# Swapping side chains on a nanobody against a Moraxellaceae transcriptional regulator

The target is a transcriptional regulator from Moraxellaceae, possibly a single domain of it: MLEDAKTILCRRLKSTRKLRKMTLEALGVAIGLDESCASTRISRYENGIHAIEPNTAERLAQVLNVPLSYFYAPDDELAELNQIFYELNPEDQEKLLLFARTLKQTHPQ

The starting nanobody, numbered sequentially along its chain, is: QVQLVESGGGLVQPGGSLRLSCAASRSLGGLLFAGWYRQAPGKERESVASHYIRGMIFYADSVKGRFTISRDNAKNTVYLQMNSLKPEDTAVYYCTTLYEEQSEPSWGQGTQVTVSS

Modelled complex:
């Protein structure tokens, strides 16, 4: 069953923060929250209690060093592809895109 | 443990400029985030400017166009250039950093900026 967009965002936010071994406070401070409320505010974001505005999502992505699209990709394989592309240098990004175009031509839907 | 030392604060007239420096005790390599916060008496600490690892910079609306965050990797220093200062900018300014391997941010002790005629 497909997750809805809110569930996907919250899950990837939490899992990425934990993978980076970053505390709730550290993430909140990095996106401009006051130290005294940072932990609570990030916890509410991760649990879907507070909506995450697009500009806030962008700052979260910057701190966690993932592309913004990672939070919103509808499945984990597309999210992984987005992250891989994001991590490549410009020359290899171009090669990856070229390869993908070749596959699309060879195996049309 | 990363030590951060802020400097460059002081008393300045409205419309004046100051440059704050935040000297880190280690290389800025691996820095996910560097930022400046400020706290005026009786107010919550607020983010002023942030510089992220991939080059994105964020400014609070109240300082956009007047303040510029930058870094000098050779000197292990983060700067905040503050132009067109207003009395509302009066606060203690704090530097904060988060490196890739850290789970908690590091904070400086703060430097006072006072804008008064």
């Amino acid at each position: 069953m497909l997750e809805d967009a809110k569930t996907i965002l919250c899950r990837r936010l939490k899992s990425t923060r934990k993978l980076r071994k970053m505390t709730l406070e550290a993430l909140g401070v990095a996106i401009g929250l006051d130290e005294s409320c940072a932990s609570t505010r990030i916890s509410r974001y991760e649990n879907g209690i507070h909506a995450i505005e697009p500009n806030t999502a962008e700052r979260l992505a910057q701190v966690l060093n993932v592309p913004l699209s990672y939070f919103y990709a509808p499945d984990d394989e597309l999210a992984e592809l987005n992250q891989i592309f994001y991590e490549l240098n410009p020359e290899d990004q171009e090669k990856l895109l070229l390869f993908a175009r070749t596959l699309k031509q060879t195996h049309p839907q | 443990q990363v030590q951060l030392v802020e400097s460059g604060g002081g008393l300045v007239q409205p419309g004046g400029s100051l440059r704050l420096s935040c000297a880190a005790s280690r290389s800025l390599g691996g820095l996910l985030f560097a930022g400046w916060y400020r706290q005026a008496p009786g107010k919550e600490r607020e983010s002023v400017a942030s510089h992220y690892i991939r080059g994105m910079i964020f400014y609070a609306d109240s300082v956009k166009g007047r303040f510029t965050i930058s870094r000098d990797n050779a000197k292990n220093t983060v700067y905040l250039q503050m132009n067109s200062l207003k009395p509302e900018d009066t606060a203690v300014y704090y530097c904060t950093t988060l490196y890739e391997e850290q789970s908690e941010p590091s904070w400086g002790q703060g430097t006072q900026v006072t804008v008064s005629s």

All structures and effects here come from computation, not experiment.

## 1. Tyr52→Trp and Arg54→Val

Are these CDR2 swaps predicted to harm binding?

Result: Yes, severely. In the starting design, our incumbent, Tyr52 hydrogen-bonds to the target's Arg59 and Ala30 backbone and packs against its Gln62 and Val63. The binder's Arg54 hydrogen-bonds to target Asn65 and Tyr86. Tryptophan lacks tyrosine's hydroxyl and valine is short and nonpolar, so either could explain why the mutant has no reliable pose.

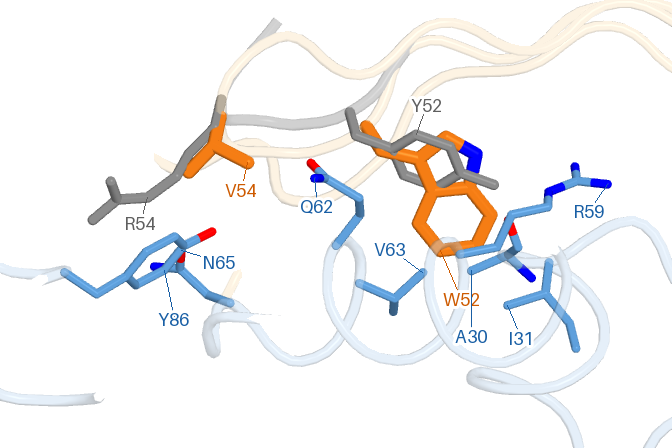
Tyr52→Trp and Arg54→Val on the incumbent's pose near target Arg59 and Tyr86, with old side chains gray, new ones orange and target residues blue. In every panel, a dashed line is a polar contact in that particular model; the discussion ignores those that don't recur across predictions.

## 2. Leu32→Pro and Arg54→His

Is this CDR1 and CDR2 pair likely to strengthen binding?

Result: No, it probably weakens it greatly. No trustworthy pose emerges. The binder's Leu32 only grazes target Met22 and Val63, but proline could distort its loop, and histidine lacks arginine's reach toward the target's Tyr86.

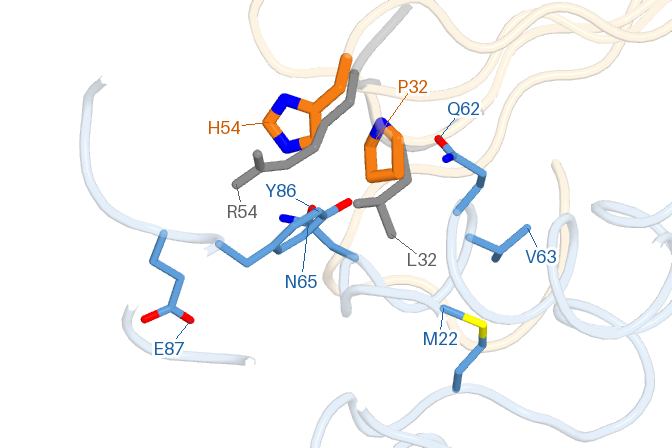
Leu32→Pro and Arg54→His on the incumbent's pose, with target Met22, Asn65 and Tyr86.

## 3. Arg54→Ile and Met56→Ser

Does this CDR2 mutant lose predicted affinity?

Result: Yes, a great deal. Its placement is uncertain. Isoleucine cannot supply Arg54's hydrogen bonds, and serine is probably too small to replace Met56 against the target's helical Glu58 and Gln62.

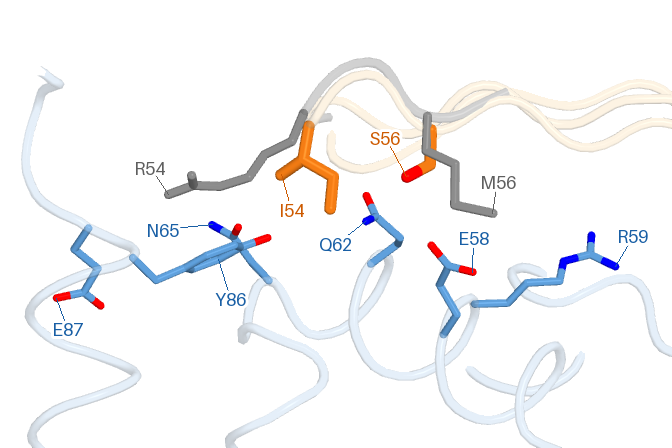
Arg54→Ile and Met56→Ser on the incumbent's pose, with target Glu58, Gln62 and Tyr86.

## 4. Phe58→Leu

Is this CDR2 swap deleterious in the model?

Result: Yes, strongly. Leucine still packs on the target's Arg59, but the binder's Ser50 and Tyr52 lose their hydrogen bonds to that arginine. The flat phenylalanine ring may hold it in place for them.

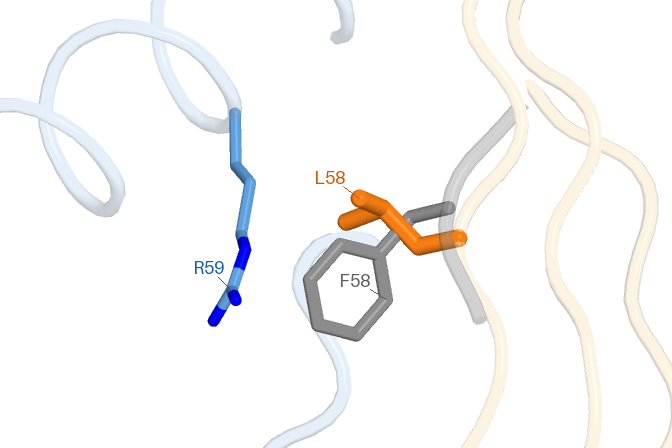
Phe58→Leu beside target Arg59.

## 5. Glu104→Asn

Is this CDR3 swap likely to strengthen binding?

Result: No, it is probably neutral. Asparagine keeps the hydrogen bond to target Thr23 and removes a negative charge near target Glu25, but gives up packing on Thr23. These effects may cancel, and the incumbent stays.

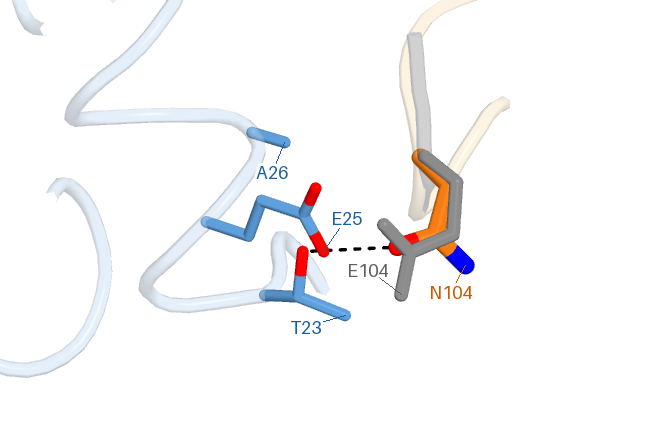
Glu104→Asn with target Thr23 and Glu25.

## 6. Phe33→Tyr and Ser103→Thr

Does this CDR1 and CDR3 mutant lose modelled affinity?

Result: Yes, affinity is predicted to fall. Phe33 packs on the target's helical Val29 and Ala30, whereas tyrosine touches only Ala30. Threonine keeps serine's backbone bonding to target Thr23 and adds packing on target Lys21. These small shifts do not clearly explain the loss.

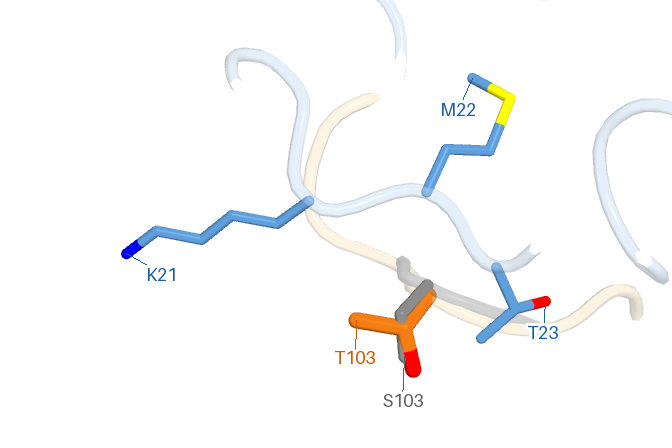
Ser103→Thr with target Lys21, Met22 and Thr23.

## 7. Pro105→Val

Is this CDR3 swap predicted to be deleterious?

Result: No, it is advantageous, and the mutant becomes the incumbent. Valine packs on the target's helical Ala26 and Val29, as proline does. Nearby, binder Ser103 gains a hydrogen bond to the target's Lys21 backbone, while binder Glu104 leaves target Thr23 and the like-charged Glu25. Removing proline's rigid ring may let the loop settle while keeping its hydrophobic contact.

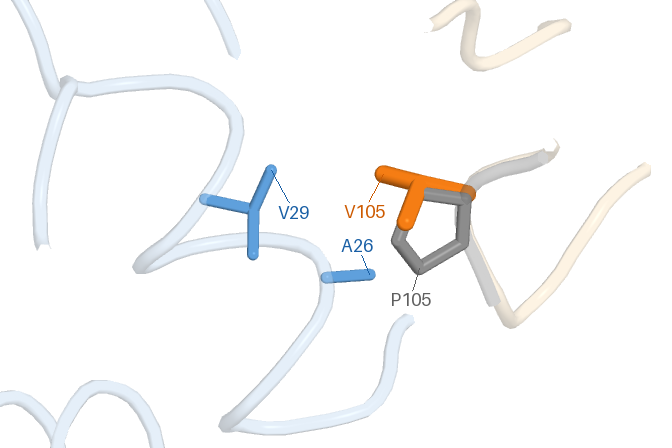
Pro105→Val against target Ala26 and Val29.

## 8. Arg54→Phe and Ser103→Gly

Is this CDR2 and CDR3 pair likely to strengthen binding?

Result: No, it probably weakens it sharply. The model finds no convincing pose. Phenylalanine cannot take over the hydrogen bonds to target Asn65 and Tyr86, and glycine may loosen the backbone that pairs with target Thr23.

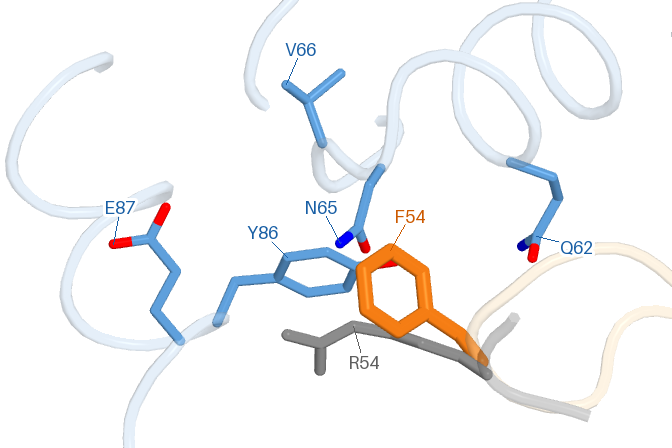
Arg54→Phe on the incumbent's pose, with target Asn65 and Tyr86.

## 9. Tyr52→Glu

Does this CDR2 mutant lose computed affinity?

Result: Yes, the predicted loss is large. This swap alone leaves no dependable pose. Glutamate might seem a natural partner for the target's Arg59, but it removes the ring and probably puts a charge against the target's nonpolar Val63.

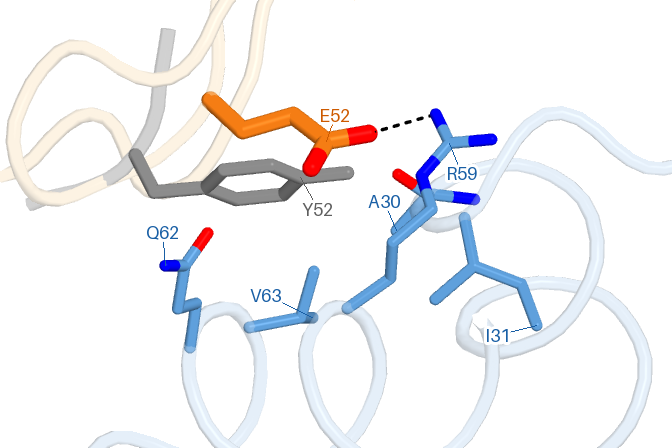
Tyr52→Glu with target Ala30, Arg59 and Val63.

## 10. Phe33→Tyr and Ser103→Glu

Are these CDR1 and CDR3 swaps predicted to harm binding?

Result: No, they help, and both join the incumbent. Tyrosine packs on target Ala30, as phenylalanine does here. Glutamate retains the backbone bonding to target Thr23 and trades serine's bond to the target's Lys21 backbone for packing on that lysine. Framework Glu44 also gains a hydrogen bond to target Ser36.

A negative charge may suit the lysine, though no salt bridge appears. Mutant 6 also carries Tyr33, but it has Thr103 and Pro105, so neither swap can claim the credit alone.

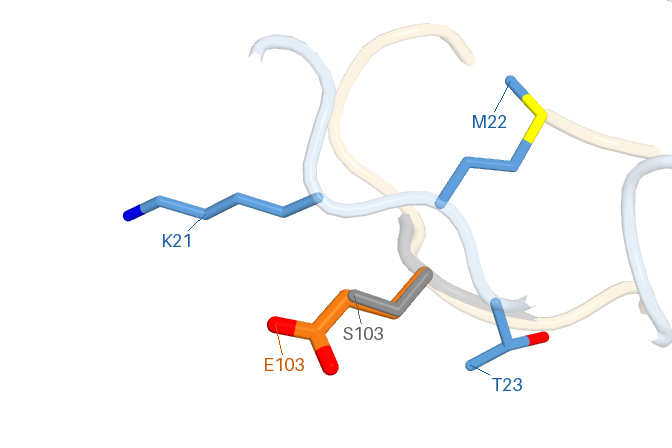
Ser103→Glu with target Lys21 and Thr23.

## 11. Tyr52→Met and Phe58→Asp

Is this CDR2 pair likely to strengthen binding?

Result: No, it probably weakens it. Aspartate forms a salt bridge with target Arg59, and methionine packs on target Arg59, Gln62 and Val63. But Tyr52's hydrogen bonds vanish, as does binder Ser50's bond to Arg59. The new charge pair apparently cannot make up for them.

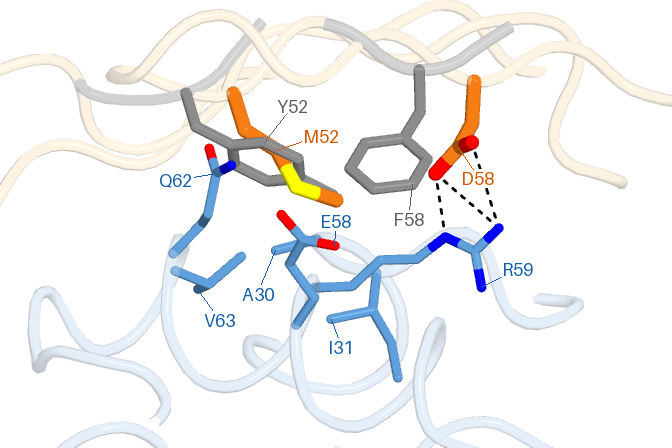
Tyr52→Met and Phe58→Asp around target Arg59, Gln62 and Val63.

## 12. Tyr33→Asn and Ser50→Lys

Does this CDR1 and CDR2 mutant lose predicted affinity?

Result: Yes, heavily. It cannot be placed with confidence. Asparagine removes the ring over target Ala30, while lysine replaces a small hydrogen-bond partner of target Arg59 with a long side chain that could repel it.

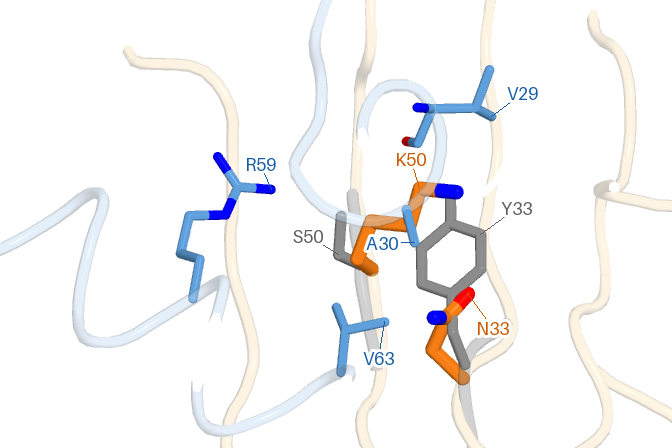
Tyr33→Asn and Ser50→Lys on the incumbent's pose, with target Ala30 and Arg59.

## 13. Tyr52→Pro and Arg54→His

Are these CDR2 swaps deleterious in the model?

Result: Yes, very. Proline still touches target Gln62 and Val63, and histidine packs on target Asn65, but neither keeps its predecessor's hydrogen bonds. Binder Ser50 switches from the target's Arg59 to its Ala30 backbone. Packing alone seems insufficient here.

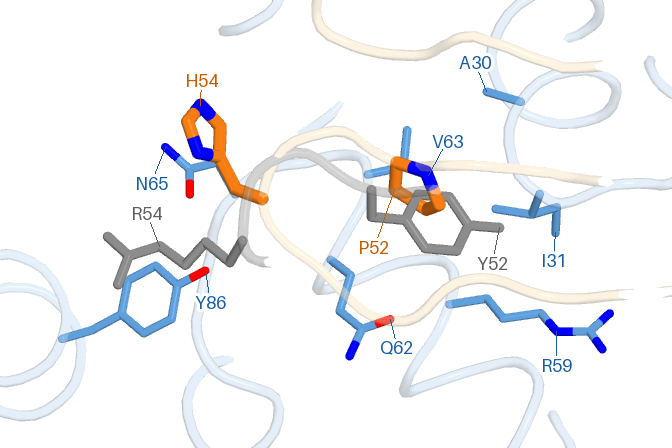
Tyr52→Pro and Arg54→His with target Gln62, Val63, Asn65 and Tyr86.

## 14. Leu32→Val and Tyr52→Trp

Is this CDR1 and CDR2 pair likely to strengthen binding?

Result: No, it probably weakens it a great deal. Valine packs on target Val63, which leucine only brushes. Tryptophan keeps the bond to the target's Ala30 backbone and packs more widely, reaching target Ile31. Yet binder positions 50 and 52 no longer hydrogen-bond to target Arg59, and Arg54 loses its bond to the target's Tyr86 backbone. The extra bulk may displace these polar partners.

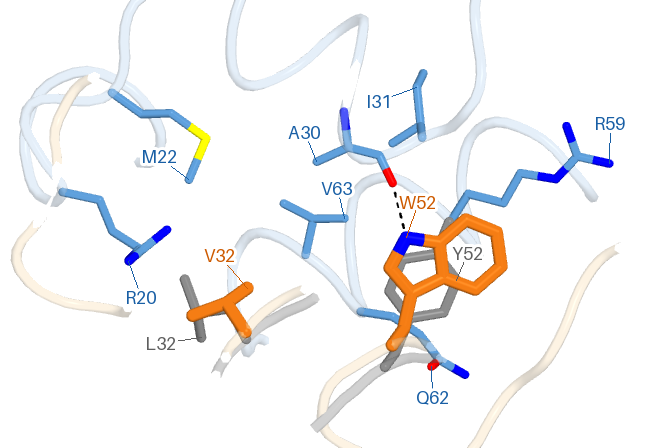
Leu32→Val and Tyr52→Trp with target Ala30, Ile31, Arg59 and Val63.

## 15. Tyr33→Asn

Does this CDR1 mutant lose modelled affinity?

Result: Yes, the predicted drop is steep. Asparagine still touches target Ala30, but CDR2 suffers: Ser50 and Tyr52 lose their hydrogen bonds to target Arg59, and Arg54 loses its bond to target Asn65. The ring at position 33 may brace the neighbouring loop.

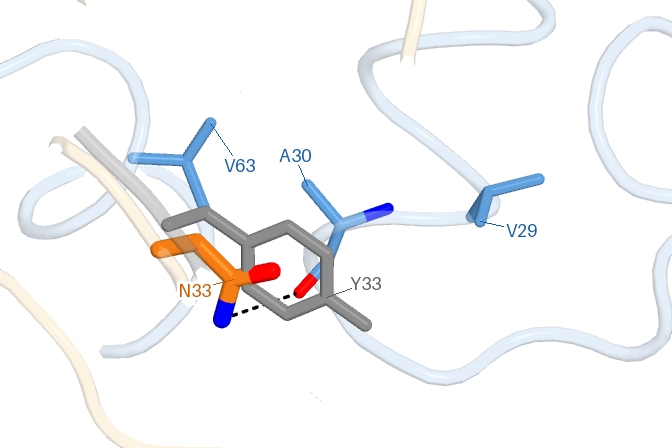
Tyr33→Asn with target Val29, Ala30 and Val63.

## 16. Tyr33→Gly and Val105→Lys

Are these CDR1 and CDR3 swaps predicted to harm binding?

Result: Yes, severely. No credible pose remains. Glycine removes the side chain covering target Ala30, and lysine brings a charge to the target's nonpolar Ala26 and Val29. Either could undermine the hold on that helix.

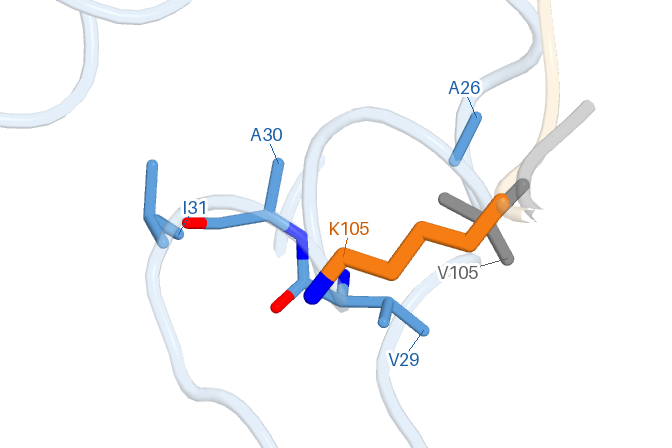
Val105→Lys on the incumbent's pose, with target Ala26 and Val29.

## 17. Arg54→Phe and Met56→Ile

Is this CDR2 pair likely to strengthen binding?

Result: No, it probably weakens it greatly. The nanobody adopts a different pose, with phenylalanine on target Lys95 and isoleucine on target Phe99. The old contacts, Arg54 with target Asn65 and Tyr86 and Met56 with target Glu58 and Gln62, disappear. Without arginine's hydrogen bonds, the more hydrophobic loop may be poorly anchored.

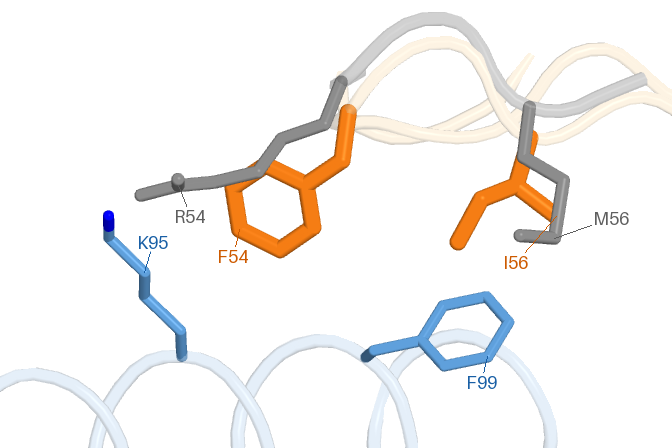
Arg54→Phe and Met56→Ile with target Lys95 and Phe99, the old binder laid onto the new pose.

## What this target wants

The best design is mutant 10, carrying Phe33→Tyr, Ser103→Glu and Pro105→Val. It has a confidently modelled interface and is predicted to bind far better than the start.

Its sequence is: QVQLVESGGGLVQPGGSLRLSCAASRSLGGLLYAGWYRQAPGKERESVASHYIRGMIFYADSVKGRFTISRDNAKNTVYLQMNSLKPEDTAVYYCTTLYEEQEEVSWGQGTQVTVSS

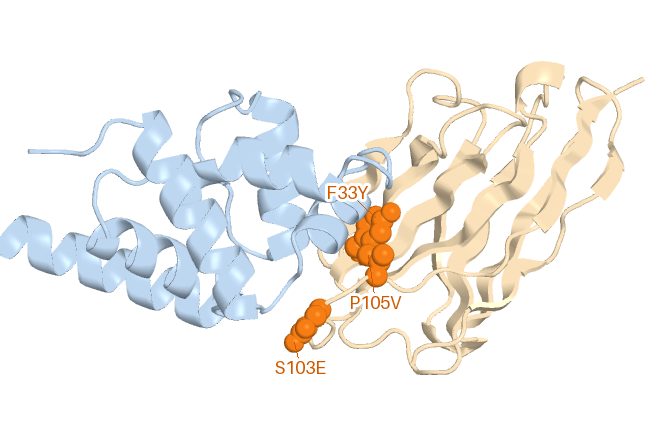
The final complex, with the target pale blue, the binder pale orange and the changed side chains as orange spheres.

The predictions favor keeping CDR2 intact. The target's Arg59 appears to want hydrogen bonds from small Ser50 and aromatic Tyr52, with Phe58 packed alongside. Long, polar Arg54 reaches target Asn65 and Tyr86, and Met56 covers target Glu58 and Gln62. Every mutant lacking Arg54 fares far worse, though each also carries another swap.

On the target helix bearing Ala26, Val29 and Ala30, the models favor an aromatic ring at binder position 33 and valine over proline at 105. Leu98 and framework Tyr37 and Trp107 also pack on this helix, and framework Arg45 forms a salt bridge with target Glu35, but these positions go untested.

CDR3 offers the most room for change. Position 103 holds target Thr23 through its backbone, with glutamate in the best design, and position 104 tolerates asparagine.

The predictions argue against shrinking the rings at 33 and 58, replacing Tyr52, or giving up CDR2's hydrogen bonds for extra packing or a new salt bridge.